Substitutions in a nanobody against a RelE/StbE toxin

The target was the RelE/StbE replicon stabilization toxin from Archaeoglobaceae.

Target sequence: MSFKVELSERAVKDLKKFGKKDLERVFKTIEKLDDPFSLDIKKIKGNIYRVKAGRKIRLIIEIDFKEMTVLVARIDWRDRVYDRL

Starting nanobody, numbered sequentially rather than by an antibody scheme: QVQLQESGGGLVQAGGSLRLSCTTSGRTSSINVLSWFRQAPGEEREFVGAILVDTDIAYYADSVKGRFTISRDNAKNTFYLQMNSLKTEDTAVYYCAANSRSSTNTRADAYDYWGQGTQVTVSS

Here is the predicted structure of the unmutated complex.
């Protein structure tokens, strides 16, 4: 069973803060979000989860089980990703 | 609404290079992702790479990393696939595709608009 993966406008802009190696880790993680529970995810609240992209980077995702979509809402350093949630 | 047209395909020897172009027209302001796919006979379309329009950040399938590069020329409504160090397994019909959503999915069914395809043949 496979999810459609989308990035929010904010998440697309968030990508600018990362260099080439970190972007590769982020995109590798995003590729796996078509099966989000194969990853080490943590429920934050409701349909919102956190996903690790290596040691330093976190993705905030929203999972819609009815539409089978994963929306990447934010991408940030682990120390910053929960700001303004 | 959005039309895509590939060009630049052809016959090239292994180890050579080729540059594909994709010209976009129509409601191009609504496009968020531009991508390249390829399809060999009897196979499904395979993701090659994509570029995010807002940021010009590109990402690639593992099979082409380091050999292929995507770039854009906004002034010409054109984006490119530069293919270097070509191998016989790169032989395929290459398609450009576009999505109005910021989908980064490597699956073909995530893309709304498609070109007609251009043949690339890599000979040994």

All structures and effects described here were computed, and none was measured in an experiment.

R107W made the binder's predicted binding far worse. In the starting design, Arg107 in CDR3 hydrogen-bonded to the target's Ser2, but with tryptophan there the nanobody could not be placed reliably on the target. A bulky ring was probably a poor stand-in for a flexible, charged side chain at this polar spot. The starting design remained the running best.

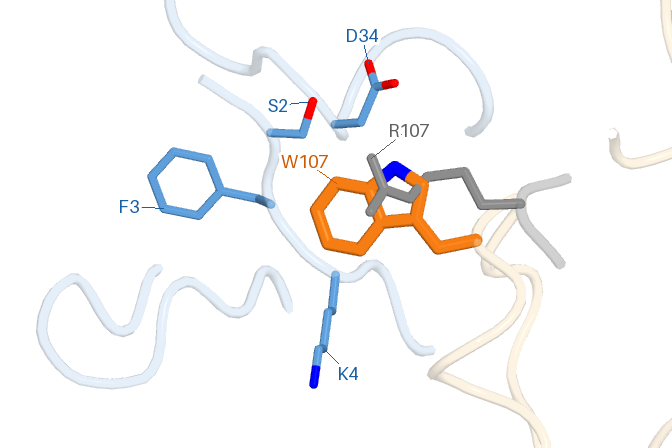
R107W beside target Ser2, Phe3, Lys4 and Asp34, with the old side chain in gray, the new one in orange and target residues in blue. In every panel, a dashed line is a polar contact in that particular model; the text follows the consensus of the predictions, so the two can differ.

Introduced into the running best, S102N produced a gain in predicted binding. Ser102 in CDR3 had made a backbone-to-backbone hydrogen bond with target Leu7. Asn102 kept it, and its longer amide side chain also hydrogen-bonded to that backbone and rested against target Leu7 and Val12. Elsewhere, the binder's Asp54 gained a salt bridge to target Lys13. The substitution was carried forward.

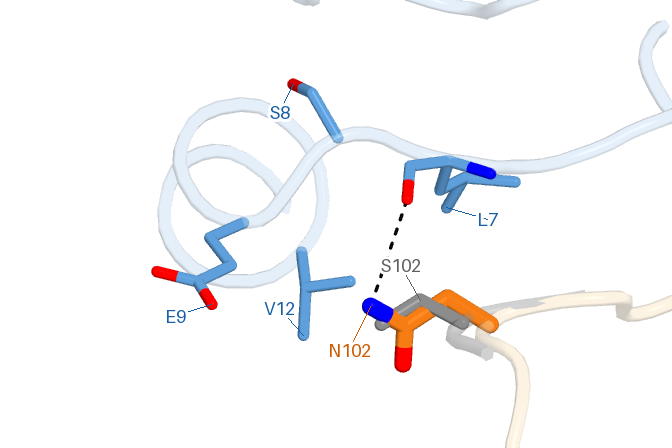
S102N with target Leu7, Ser8, Glu9 and Val12.

Computationally, the mutant carrying S103G bound comparably to the running best. Ser103 in CDR3 had hydrogen-bonded to the backbone of target Val5, whereas glycine only grazed Val5 and Glu6. The serine hydroxyl apparently contributed little, but removing it offered no advantage, so Ser103 stayed.

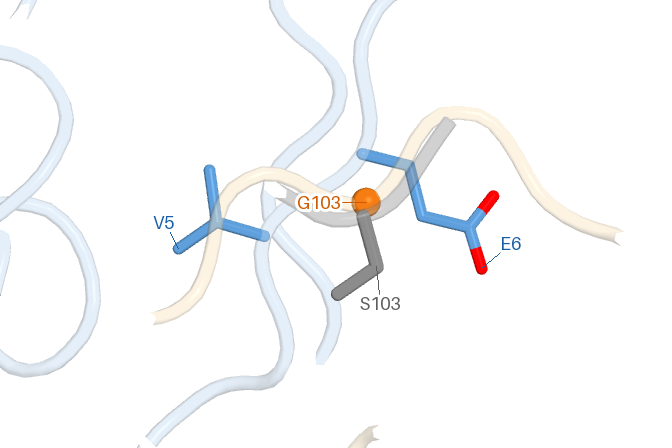
S103G next to target Val5 and Glu6.

Next came I57P/N102P, which hurt predicted binding badly and left no dependable model of the complex. Ile57 in CDR2 had lain against target Leu15, Lys16 and Phe27, while Asn102 had bonded to the backbone of target Leu7. Proline lacks a backbone NH and restricts loop shape, so either substitution could have been responsible. Neither was kept.

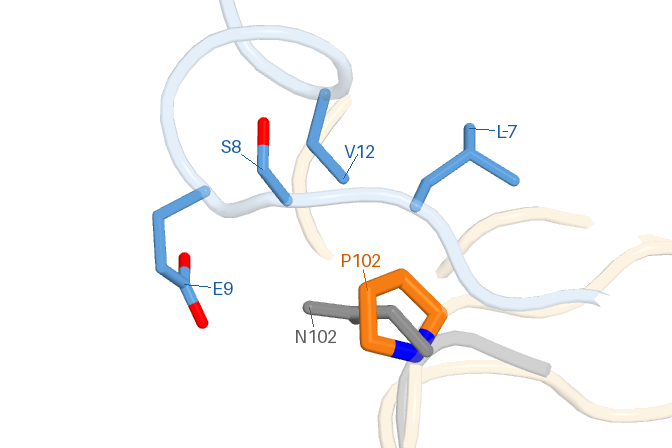
N102P, one substitution of the pair, with target Leu7, Ser8, Glu9 and Val12.

T104V made the nanobody bind better in the prediction. Thr104 in CDR3 had touched target Leu7, whereas Val104 nestled among Val5, Leu7 and Ile30 and formed a backbone-to-backbone hydrogen bond with Val5. Trading a hydroxyl for a methyl probably suited this hydrophobic patch. The binder's Asn105 also gained packing and a hydrogen bond with target Val5, and its framework Lys65 no longer sat near the like charge of target Lys28. This mutant became the running best.

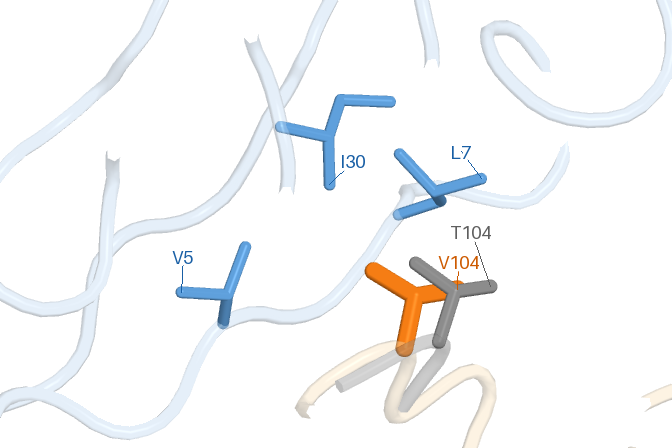
T104V among target Val5, Leu7 and Ile30.

Adding T55V/N102D produced a large loss in predicted binding, with no trustworthy placement on the target. Thr55 in CDR2 had contacted target Val12 and Lys16, and Asn102 had engaged target Leu7 and Val12. Aspartate cannot donate a side-chain hydrogen bond as asparagine does, and would bring a charge close to nonpolar residues. That was a plausible cause, although this mutant alone could not separate the two substitutions. The pair was dropped.

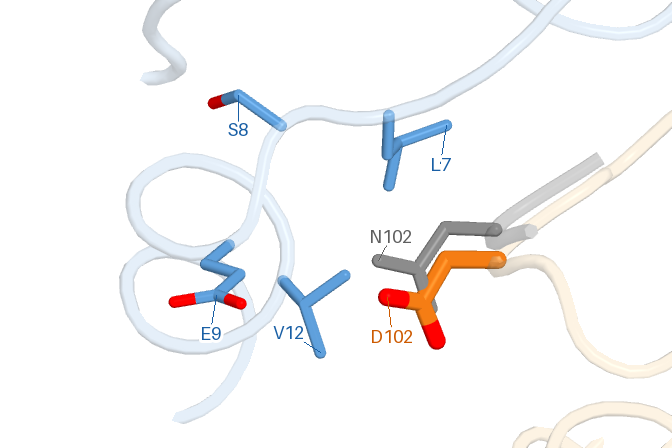
N102D, one substitution of the pair, near target Leu7, Ser8, Glu9 and Val12.

In the calculations, the mutant carrying N105P/T106V bound far less favorably than the running best. Asn105 in CDR3 had leaned on target Lys4 and Val5 and hydrogen-bonded to the Val5 backbone, while proline held no lasting contact. Val106 touched target Glu31 as threonine had. The binder also lost Asn102's side-chain hydrogen bond and Val104's packing with target Leu7, though its Tyr59 gained a hydrogen bond to target Glu31. Proline may have distorted the loop, but its effect was not isolated. Both were discarded.

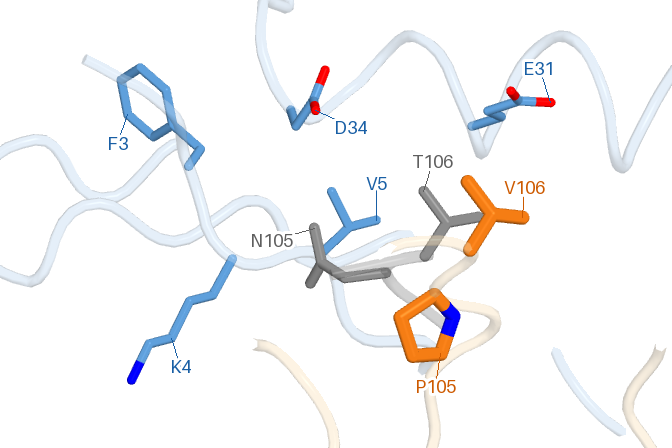
N105P/T106V with target Phe3, Lys4, Val5, Glu31 and Asp34.

As for T55K, it severely hurt predicted binding and was rejected. The binder's Thr55 had sat against target Val12 and Lys16, and the lysine mutant gave no reliable complex. A long, positive side chain may have been crowded there, or repelled by target Lys13 and Lys16.

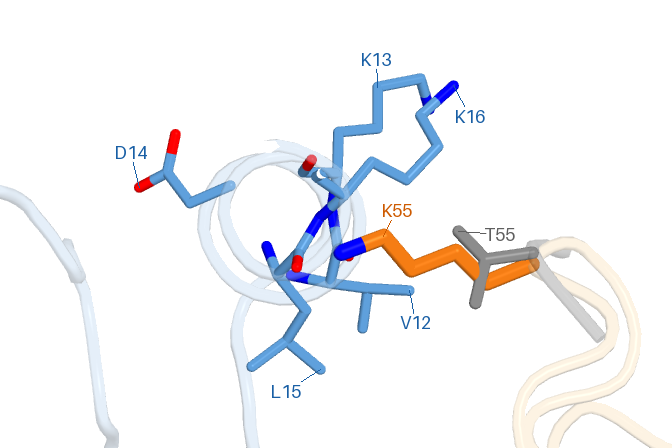
T55K laid onto the earlier design's pose, with target Val12 through Lys16.

D54W made modelled binding far worse. Asp54 in CDR2 had formed a salt bridge with target Lys13, and with tryptophan the binding arrangement became uncertain. Losing the charge pair, adding bulk, or both could account for that. Asp54 was retained.

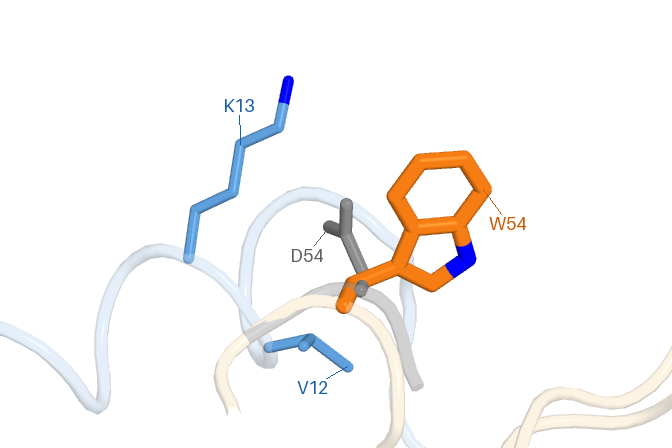
D54W beside target Val12 and Lys13.

Placed in the running best, T106R produced a gain in computed binding and was carried forward. Both the old and new CDR3 side chains lay against target Glu31, so the contacts at this step did not explain the gain. Attraction between arginine and the acidic glutamate was a reasonable guess.

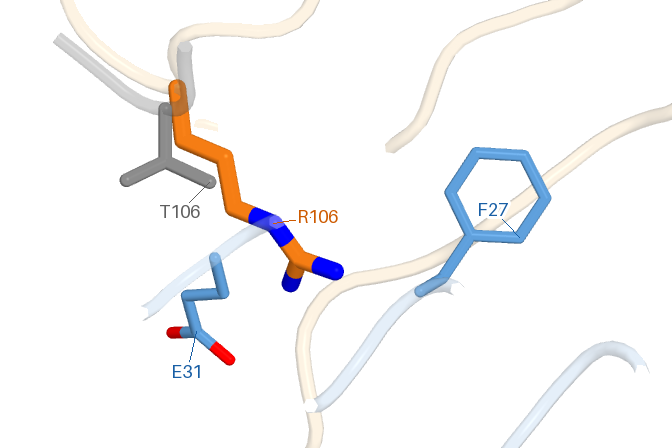
T106R with target Phe27 and Glu31.

Computationally, the L52I mutant bound less favorably than the running best. Leu52 in CDR2 had contacted target Val12, whereas isoleucine met Phe27 instead. The binder also lost Asp54's salt bridge to target Lys13 and Ile57's contact with target Lys16. Branching closer to the backbone may have shifted CDR2. Leucine stayed.

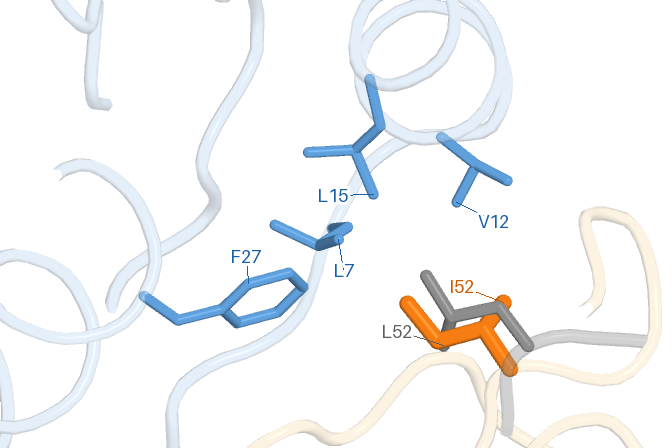
L52I among target Leu7, Val12, Leu15 and Phe27.

Then there was T55V/Y111F, which helped predicted binding. The binder's Val55 kept threonine's contacts with target Val12 and Lys16, perhaps matching their nonpolar surfaces better, and its Leu52 gained contact with target Phe27. Position 111 in CDR3 had no persistent target contact with either ring, though an indirect effect could not be excluded, so the credit belonged to the pair. Both were kept. Valine's acceptance here also pointed to N102D as the likelier problem in T55V/N102D.

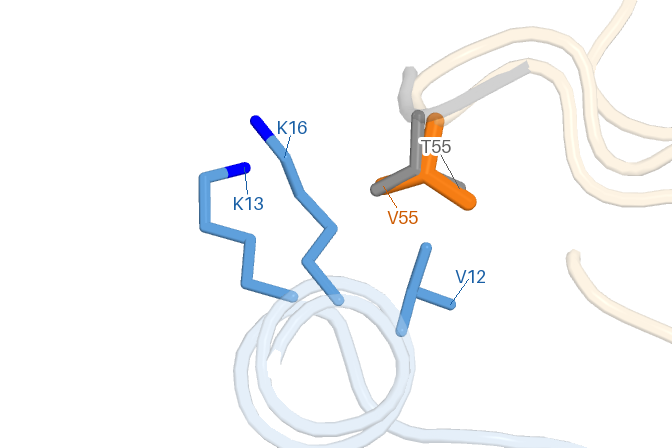
T55V, one substitution of the pair, with target Val12, Lys13 and Lys16.

V104A made the nanobody bind worse in the prediction. The binder's Ala104 preserved the backbone hydrogen bond to target Val5 and still touched Val5 and Leu7, but it no longer reached Ile30. Filling this patch seemed to need valine's size as well as its nonpolar character, and Val104 remained.

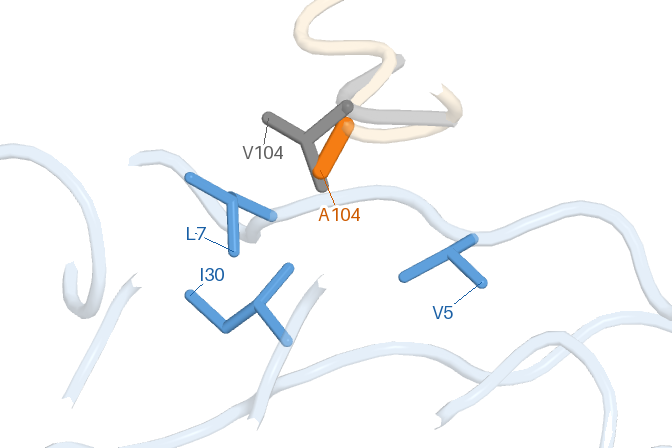
V104A with target Val5, Leu7 and Ile30.

Introducing S103M produced no net change in predicted binding. By now the binder's Ser103 only brushed target Val5 and Glu6. Methionine lay along target Lys4 and Glu6, but contact with these flexible, charged residues apparently earned little. It was not adopted.

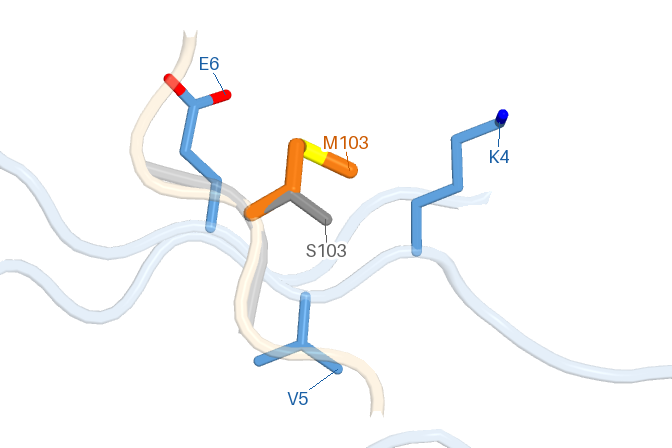
S103M beside target Lys4, Val5 and Glu6.

The mutant carrying S103Y was computed to bind about as well as the running best. Like methionine, tyrosine replaced serine's glancing contacts with packing against target Lys4 and Glu6. Together with the glycine result, this suggested that side-chain size mattered little here. Serine again stayed.

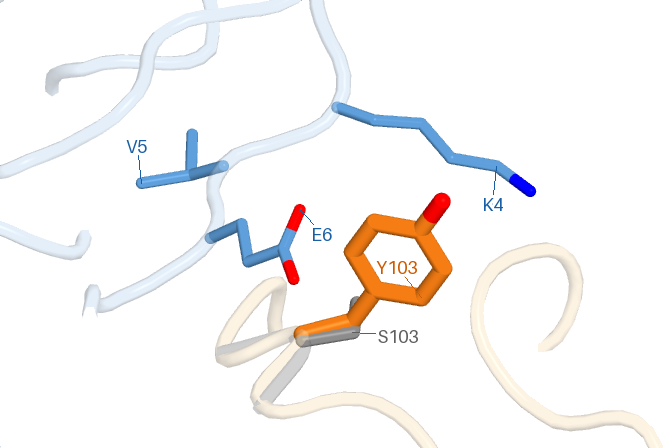
S103Y beside target Lys4, Val5 and Glu6.

Turning to S103G/R107K, this pair hurt predicted binding and was not kept. The binder's Arg107 had by this stage formed a salt bridge with target Asp34, but lysine made no stable contact, and Gly103 only skimmed target Val5 and Leu7. The binder's Val104 lost its backbone bond and packing with target Val5 and picked up Phe27 and Glu31, while its Asn105 lost a hydrogen bond to the backbone of target Phe3. Since S103G alone had been neutral in an earlier design, lysine was the likelier cause, although glycine's flexibility may have helped the loop slip.

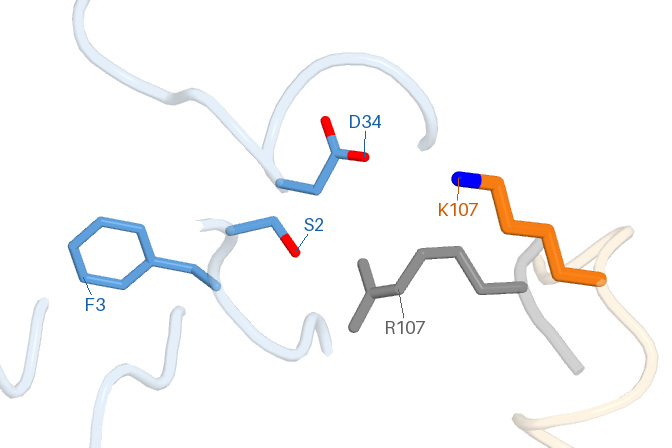
R107K, one substitution of the pair, with target Ser2, Phe3 and Asp34.

The best design overall carried T55V/S102N/T104V/T106R/Y111F. It was predicted to bind far better than the starting nanobody, and its interface was modelled with confidence.

Final sequence: QVQLQESGGGLVQAGGSLRLSCTTSGRTSSINVLSWFRQAPGEEREFVGAILVDVDIAYYADSVKGRFTISRDNAKNTFYLQMNSLKTEDTAVYYCAANSRNSVNRRADAFDYWGQGTQVTVSS

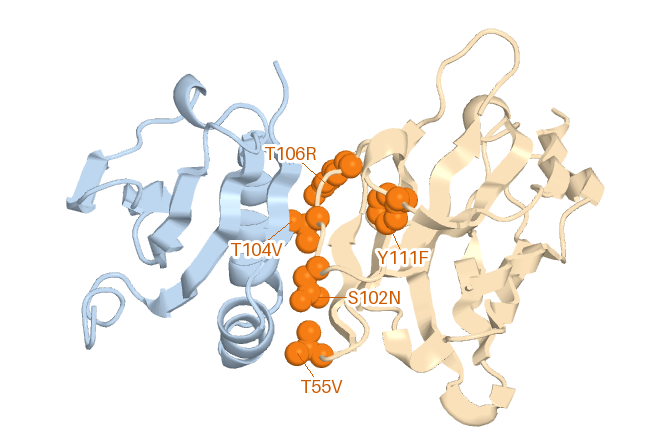
The whole final complex, with the target in pale blue, the binder in pale orange and the side chains that differ from the start as orange spheres.

Overall, the predictions favored a CDR3 that hydrogen-bonded along the target's backbone from Phe3 to Leu7. On the binder, that meant asparagine at 102, a nonpolar side chain at 104 large enough to reach target Ile30, and Asn105 left in place. Positive charge suited the nearby acidic residues: in the final model, the binder's Arg101, Arg106 and Arg107 formed salt bridges with target Glu6, Glu31 and Asp34, respectively. Binder position 103 tolerated small and large side chains without benefiting.

In CDR2, the predictions favored an acidic residue at 54 opposite target Lys13, with Leu52, Val55, Ile57 and Tyr59 covering the surface formed by target Val12, Leu15, Lys16, Leu23 and Phe27. They argued against tryptophan at binder position 54 or 107, lysine at 55, isoleucine at 52 and alanine at 104. Prolines in the contacting loops, aspartate at 102 and lysine at 107 also looked best avoided, although that evidence came only from paired substitutions.